Researcher: The target is a bacterial thiaminase-2/PQQC domain-containing protein: MRQVLRHIFQKKQAYARLPLFERMRDEQLDPRERLAFYPCMAHFILSFGDLNKFVLREEGAADVYQEMVNEHSREDDHHWPWYLEDLEKLGYNVEARGTEWMRFLWGEETIQNRILTARLTALIKGTTGLERLVIIEAIEETGNVLFGAILPLAEVLERRLGTQLRYCGNFHFERESGHAVNADHAELARITLDPETRARYKALVDEVFAMFEPWTHELLRYALAHPASASKAPWQSSPRDATRSRSLRSRLLGSDRPPAIAPRRALHGKALLQILHGCR

The starting design is a 92-residue minibinder: MSKEEKYERHRRYRELYFRAQGLQDEFYLSLDEDENLDEEKLELMEEIYSKMQDVFREAAKLDLSEETLDNFEERVDNLEEMLEELEEKLRQ

Predicted complex (target, then binder):
Amino acid sequence: MRQVLRHIFQKKQAYARLPLFERMRDEQLDPRERLAFYPCMAHFILSFGDLNKFVLREEGAADVYQEMVNEHSREDDHHWPWYLEDLEKLGYNVEARGTEWMRFLWGEETIQNRILTARLTALIKGTTGLERLVIIEAIEETGNVLFGAILPLAEVLERRLGTQLRYCGNFHFERESGHAVNADHAELARITLDPETRARYKALVDEVFAMFEPWTHELLRYALAHPASASKAPWQSSPRDATRSRSLRSRLLGSDRPPAIAPRRALHGKALLQILHGCR
Amino acid sequence: MSKEEKYERHRRYRELYFRAQGLQDEFYLSLDEDENLDEEKLELMEEIYSKMQDVFREAAKLDLSEETLDNFEERVDNLEEMLEELEEKLRQ
């Protein structure tokens, strides 16, 4: 298992260098612009609790590793309301028809965020508790990269707003990071795997990162197409363009109508998990 | 405590936490793919796992007092020293 854990941290280093995270660290950009991807995360963040509740969790399992998965899943299944608060505080909750929001969530610009949970679900189906712990650790390291880049931005924005950004800021981070325990890593590292099983677990890791990489590219594309402003709907391109579009076409083109969803490879895992064990 | 002091304590906390994560990354990247580690290296690795656990348990304290942050920093410093010792032994 040590070799699988090492593989996760190798993939993490390459993942941390992806263009989205470089933009988030670009001090030539205002922190608000560096967070312009944030509303694009909506479908993934909102669905992630259900991944924990209905895909990862198997109550009544006799497997010790599945019980670890179950405990982990309970820590991460209830945070999405904080994301809604952040959207309001960042000015994204403008008056709009409900179908405009639905067109955005099912639109072409949010495809990777929408299918990520479905792909993770398919990857997890038929896996063991130990395989799920490997998947969870890989996902948690993607979340560690994101939080490392987001928290300095969130601090500046919280100061400007005079309020907490509970999902992307210190409030969420300190509650999740404070329950992180590496006891699972030590226990996992002692497990001897035959070469075939080790290769299979490394392949699970590769699949997780392969699912998250296109997700980061979508977030970056969204941010470039939708510069931040004090108040706008997530589907609007800019304050100037939004003002003209709202007067003439906003009800028709507030979000693109999604194409038929092309079949994609299955999706699995969770993001933003920083706890393999609670410090409870 | 002033609002500025609160921001500084939260910043110190996250900086210590990501410093600890960087040390954890270095630890896993330094692991040999060889299963034949000597007993001394295995014992040092087990101590490092225990210290990483202690670091993140200290991080679990939501009391961001100066004392709690000082204790957290001390544990992170100790982890760094142990990783330097492991790296030296892995070169042997």

Where does it sit?

Modeller: Its first helix runs from the target's Glu155 and Arg159, across a largely hydrophobic patch around Leu151 and Phe173, to Leu5 and Phe9. The following loop meets target Arg2 and Arg6, and the second helix lies near target Ala186 and Arg190. All structures and effects here are computed, and none rests on a binding measurement.

Researcher: What does Arg11→Lys/Phe18→Asp/Gln21→Ser/Glu35→Lys do to the binder?

Modeller: It is predicted to bind more weakly. Binder Phe18 covers target Phe147, Gly148, Leu151 and Phe173, a greasy surface poorly suited to aspartate. The other changes remove salt bridges to target Glu155 and Arg198 and a hydrogen bond to target Asn144. The pose moves, and no single loss can be blamed.

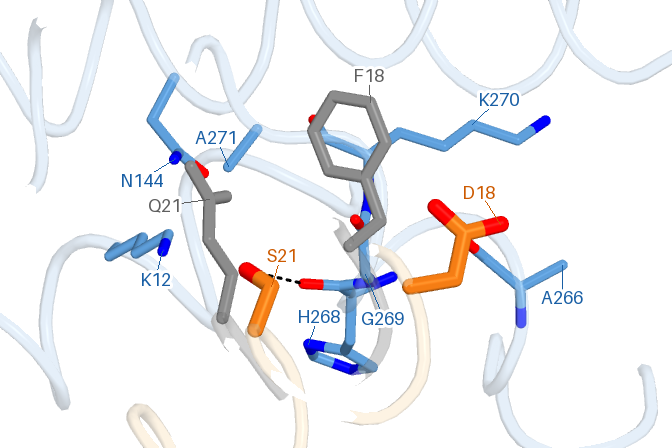
Phe18→Asp/Gln21→Ser near target Asn144, His268 and Gly269, with old side chains gray, new ones orange and target residues blue. The close-ups each come from a single predicted structure, whose polar contacts are dashed; the text counts only contacts that most of the models share.

Researcher: And Arg11→Asp/Gln21→His/Leu31→Gln/Arg57→Asn?

Modeller: This candidate is also predicted to bind more weakly than the start. Binder Asp11 pairs with target Arg159 but faces the like charge of target Glu155, and binder Glu4 loses its own bridge to that arginine. Binder His21 only grazes target Asn144, where glutamine makes a hydrogen bond.

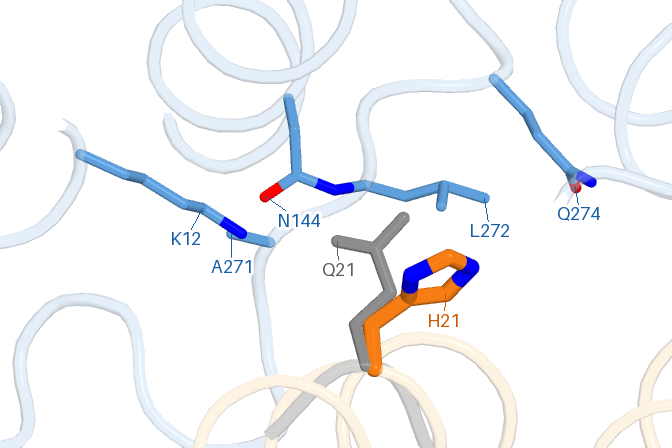
Gln21→His with target Lys12 and Asn144.

Researcher: What about Leu29→Trp/Leu31→Tyr/Met52→Gln/Ala59→Leu?

Modeller: The prediction is weaker binding. Binder Trp29 reaches the same target residues as leucine, Phe9, Gln10 and Gln13, while binder Tyr31 adds a hydrogen bond to target Arg2. Binder Gln21 and Tyr28 lose their hydrogen bonds, however, so the larger rings may unsettle the neighbouring fit.

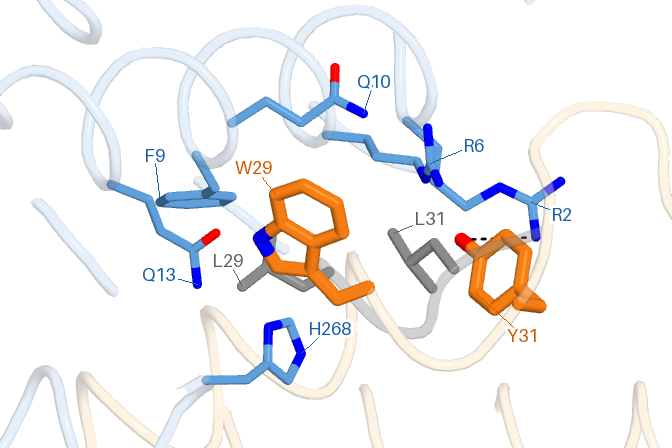
Leu29→Trp/Leu31→Tyr beside target Arg2, Arg6, Phe9, Gln10 and Gln13.

Researcher: How does Tyr7→Trp/Tyr28→Met/Leu31→Gln/Tyr49→Leu fare?

Modeller: Predicted binding is about the same, so the start remains the running best. Binder Met28 keeps tyrosine's packing against target Leu5, Phe9 and His185 without its hydrogen bond, and binder Leu49 loses target Ala189. New contacts may compensate: binder Trp7 reaches target Glu158, and binder Gln31 hydrogen-bonds to target Arg2.

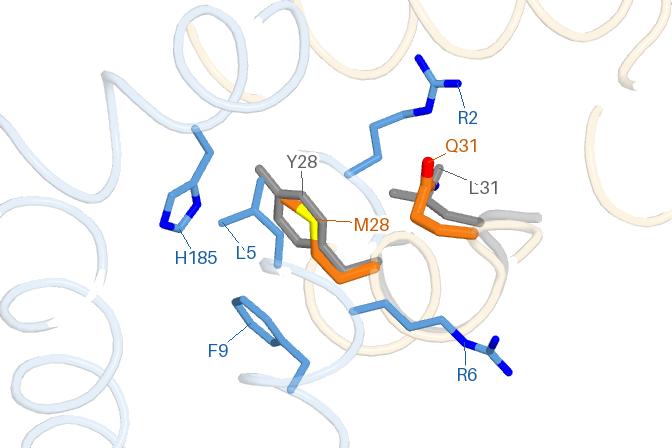
Tyr28→Met/Leu31→Gln with target Arg2, Leu5, Arg6, Phe9 and His185.

Researcher: What happens with Arg11→Gln/Arg14→Met?

Modeller: The binder is expected to bind more weakly. Both arginines form salt bridges with target Glu155. Binder Gln11 offers a neutral hydrogen bond instead, and binder Met14 keeps only the packing on target Leu151 and Glu155. Removing both charged partners of that glutamate plausibly costs affinity, though binder Glu4, Phe18 and Gln21 lose contacts too.

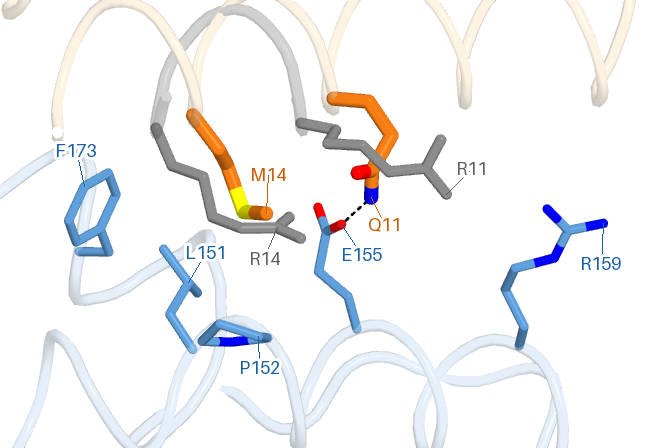
Arg11→Gln/Arg14→Met near target Leu151, Glu155 and Arg159.

Researcher: And Arg14→His/Tyr17→Asn/Leu29→Gln/Phe56→Val?

Modeller: That is predicted to bind far more weakly, with no reliable placement from which to read new contacts. The original side chains rest on target Leu151, Phe173, Phe9 and Asn182, respectively. Making all four smaller or more polar probably strips away too much packing at once.

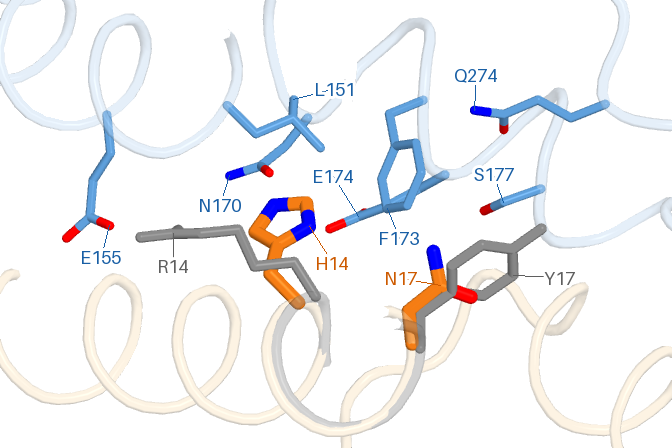
Arg14→His/Tyr17→Asn laid onto the earlier design's pose, near target Leu151, Glu155, Phe173 and Ser177.

Researcher: What comes of Tyr13→Phe/Asp25→Glu/Met45→Gly/Glu46→Asp?

Modeller: Binding is predicted to be essentially unchanged, and the candidate is set aside. Binder Glu25 keeps aspartate's salt bridge to target Lys12. Binder Phe13 still rests on target Phe173 and Glu174, though it cannot hydrogen-bond to target Ser177, and the shorter binder Asp46 misses target Arg190. Those two polar links seem dispensable here, perhaps offset by extra packing from binder Tyr7 and His10.

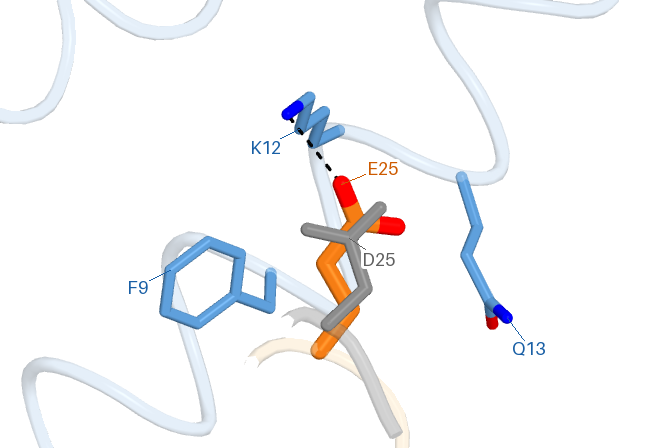
Asp25→Glu with target Phe9, Lys12 and Gln13.

Researcher: What about Gln24→Thr/Asn78→His?

Modeller: It is predicted to bind more tightly and becomes the running best. Binder Thr24 gives up glutamine's packing on target Phe9 and only brushes target His185, while position 78, in the binder's third helix, has no lasting contact before or after. The pose shifts: binder Arg14 gains target Phe173 and binder Tyr28 gains target Arg2, but binder Gln21 leaves target Asn144. The changed residues' own contacts do not explain the gain.

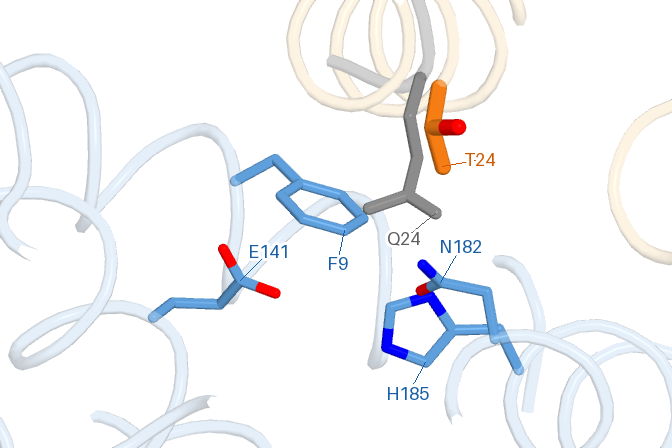
Gln24→Thr among target Phe9, Glu141, Asn182 and His185.

Researcher: On that background, what does Tyr7→Leu/Arg11→Tyr/Arg14→Lys/Tyr28→Ile do?

Modeller: Much weaker binding is predicted. Binder Leu7 and Tyr11 lose hold of target Arg159 and Glu155. Binder Lys14 keeps a salt bridge to that glutamate but leaves target Leu151, and binder Ile28 trades target Arg2 and Ala189 for His185. The pose moves, perhaps because both ends of the helix lose support.

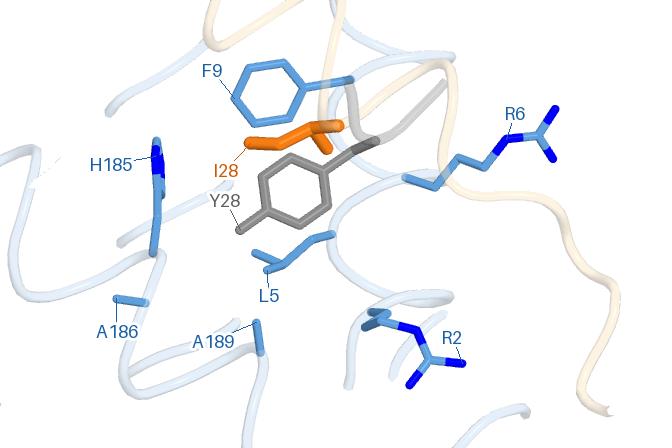
Tyr28→Ile with target Arg2, Leu5, Phe9, His185 and Ala189.

Researcher: And Phe18→Ser/Tyr49→Thr?

Modeller: The pair is predicted to bind more weakly than the running best. Serine is too small to replace the binder's ring on target Gly148, Leu151 and Phe173. Binder Thr49 keeps target Ala186 but loses Ala189 and Arg190. As with aspartate at position 18, uncovering the hydrophobic patch is a likely cost, though neither candidate isolates it.

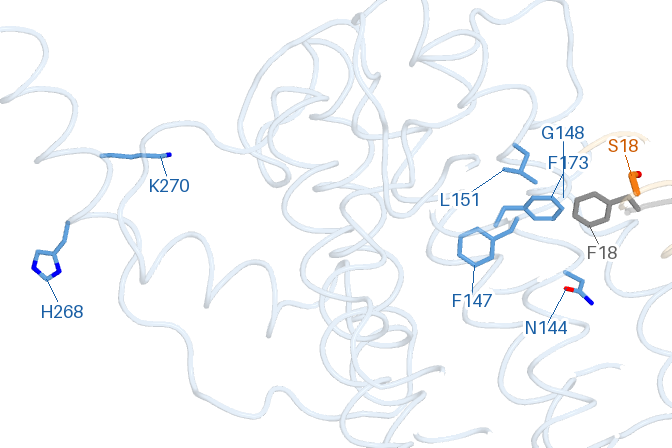
Phe18→Ser facing target Phe147, Gly148, Leu151 and Phe173.

Researcher: How about Tyr28→Asn/Ser50→Ile?

Modeller: Predicted binding is weaker. Binder Tyr28 spans target Arg2, Leu5, Phe9 and Ala189, whereas the short, polar asparagine reaches only Phe9. Binder Ile50 loses serine's faint touch on target Arg190. The lost packing at 28 seems the likelier cause, since methionine keeps more of it and appears in a candidate with little predicted change.

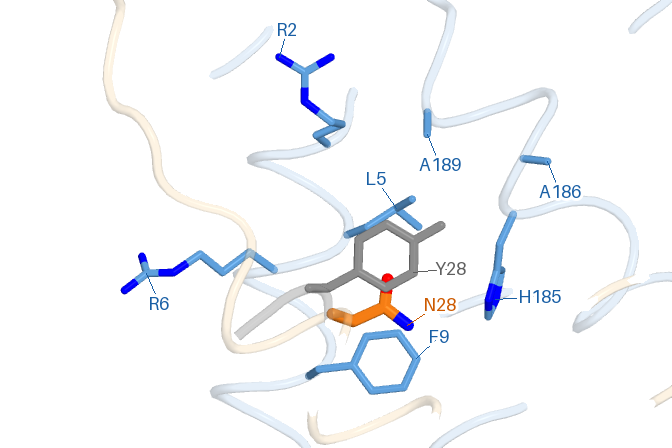
Tyr28→Asn near target Arg2, Leu5, Phe9 and Ala189.

Researcher: What is the effect of Tyr7→Arg/His10→Asn/Arg19→His/Ala20→Ser?

Modeller: This one is modelled to bind more weakly. Binder Arg7 puts a positive charge against target Arg159, where tyrosine packs without repulsion. Binder Asn10 exchanges histidine's hydrogen bond to target Glu174 for one to Asn170, and binder positions 19 and 20 stay clear of the target. The charge clash is a reasonable suspect.

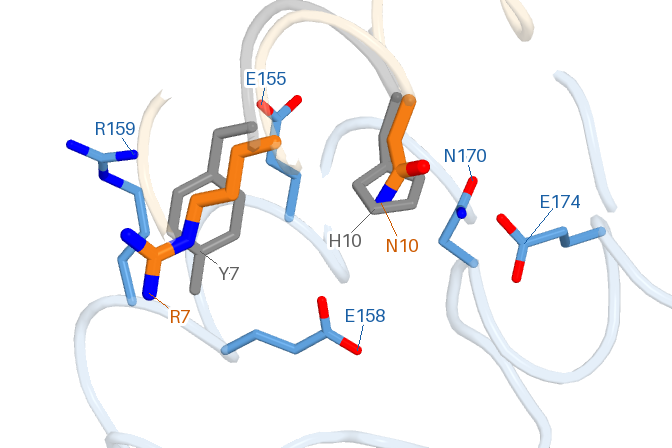
Tyr7→Arg/His10→Asn with target Arg159, Asn170 and Glu174.

Researcher: And Tyr17→Arg/Asp25→Asn/Tyr28→Leu/Leu29→Met?

Modeller: It is predicted to bind much more weakly, and the pose shifts. Binder Arg17 stays on target Phe173 and gains a salt bridge to Glu176, but leaves Ser177. Neutral binder Asn25 loses the bridge to target Lys12, binder Leu28 covers less than tyrosine, and binder Met29 slips off target Phe9. The new ion pair apparently cannot repay those losses.

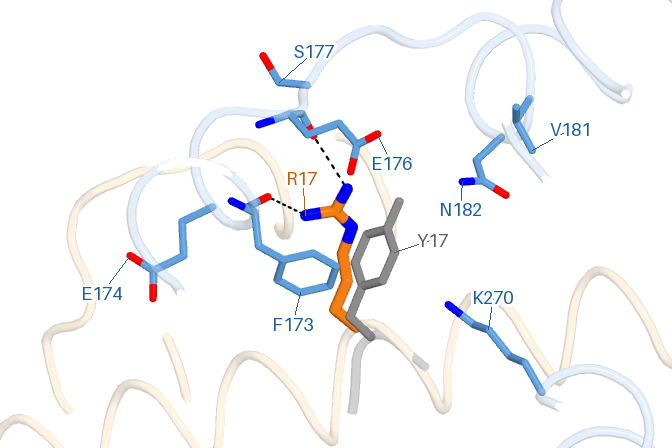
Tyr17→Arg beside target Phe173, Glu176 and Ser177.

Researcher: What does Leu29→Glu/Leu31→Pro/Leu37→Ala/Phe56→Tyr give?

Modeller: A far weaker binder, by prediction. Charged binder Glu29 hardly meets target Phe9, which leucine packs against. Binder Pro31 loses the packing on target Arg2 and the backbone hydrogen bond to Arg6, and proline may also reshape the loop. Binder Ala37 and Tyr56 make no stable contact, and in the shifted pose the second helix loses target Ala186, Ala189 and Arg190.

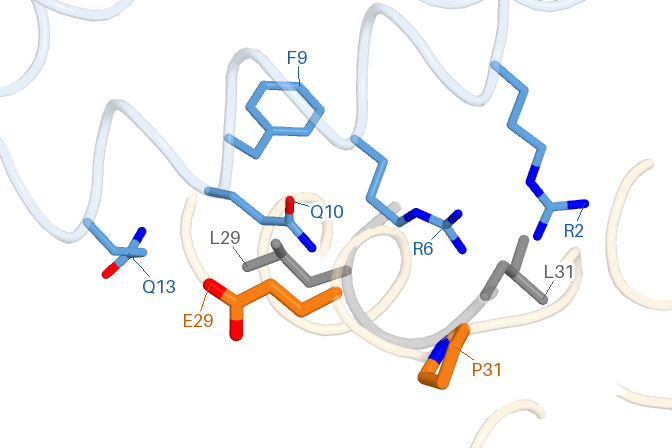
Leu29→Glu/Leu31→Pro near target Arg2, Arg6, Phe9 and Gln13.

Researcher: What about Tyr28→Met/Leu29→Phe/Leu31→Glu/Glu33→Ser?

Modeller: Binding is again expected to be much weaker. Binder Phe29 misses target Phe9, binder Glu31 loses leucine's contacts with target Arg2 and Arg6, and binder Ser33 drops the salt bridges to target Arg198 and Lys202. Binder Met28 keeps target Leu5 and Phe9 and seems tolerated in the earlier combination, so suspicion falls mainly on the other three changes.

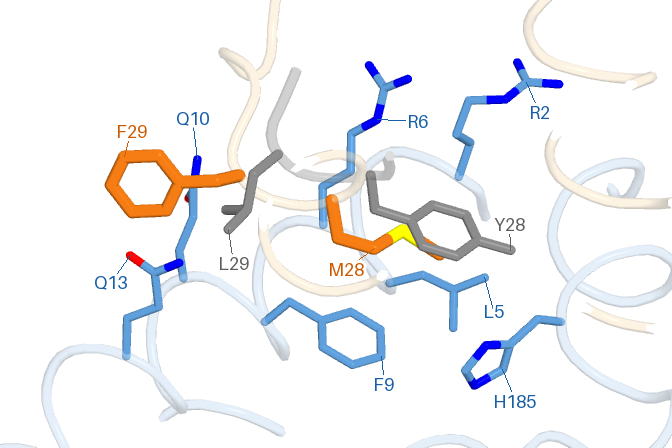
Tyr28→Met/Leu29→Phe with target Leu5, Phe9, Gln10 and Gln13.

Researcher: And His10→Asn/Tyr13→His/Arg14→Tyr/Glu74→Ser?

Modeller: This candidate is predicted to bind more tightly and becomes the running best. Binder Tyr14 lays a ring across target Leu151, Pro152 and Phe173, and replaces arginine's salt bridge to Glu155 with a hydrogen bond. Binder Asn10 bonds to target Asn170, while binder His13 takes over the bond to target Glu174, which may explain why asparagine fares better here than before. Binder Ser74 just grazes target Asn182. As the pose shifts, binder Phe18 gains target Asn144 and Phe147, and binder Gln21 regains its hydrogen bond. The credit belongs to the combination.

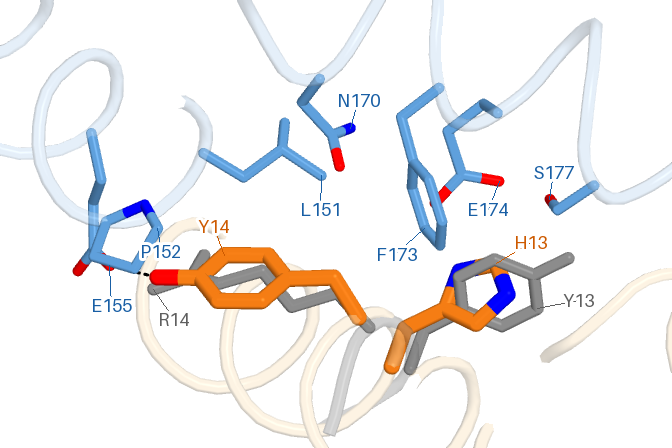
Tyr13→His/Arg14→Tyr with target Leu151, Pro152, Glu155, Phe173 and Glu174.

Researcher: Which design is best overall?

Modeller: The one carrying His10→Asn/Tyr13→His/Arg14→Tyr/Gln24→Thr/Glu74→Ser/Asn78→His: MSKEEKYERNRRHYELYFRAQGLTDEFYLSLDEDENLDEEKLELMEEIYSKMQDVFREAAKLDLSEETLDNFESRVDHLEEMLEELEEKLRQ

It is predicted to bind far more tightly than the start, with a confidently modelled interface. Its third helix now meets the target where the second originally does, with binder His78 on target His185 and Ala186 and binder Glu81 paired with target Arg190.

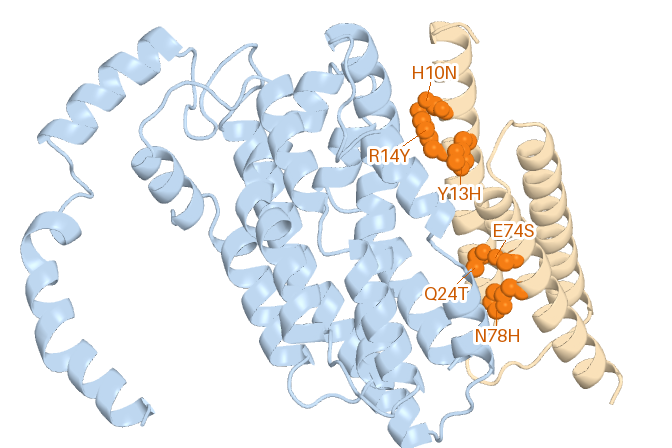
The whole final complex, with the target pale blue, the binder pale orange and side chains that differ from the start as orange spheres.

Researcher: So what does this target want from a binder?

Modeller: Since changes come in groups, the lessons are inferences. The predictions favor aromatic side chains at binder positions 14, 17 and 18 over the patch around target Leu151 and Phe173, with a hydrogen-bond donor at 14 for target Glu155. Around target Phe9, they favor a large, mostly hydrophobic residue at binder position 28 and leucine at 29. Polar partners complete the fit: binder Arg11 for target Glu155, an acid at binder position 25 for target Lys12, binder Asn10 and His13 for target Asn170 and Glu174, and acidic loop residues for target Arg2 and Lys202.

They disfavor small polar residues at binder positions 17, 18 and 28, a positive charge at 7 beside target Arg159, and combinations that break the 29–33 segment's hold on the target.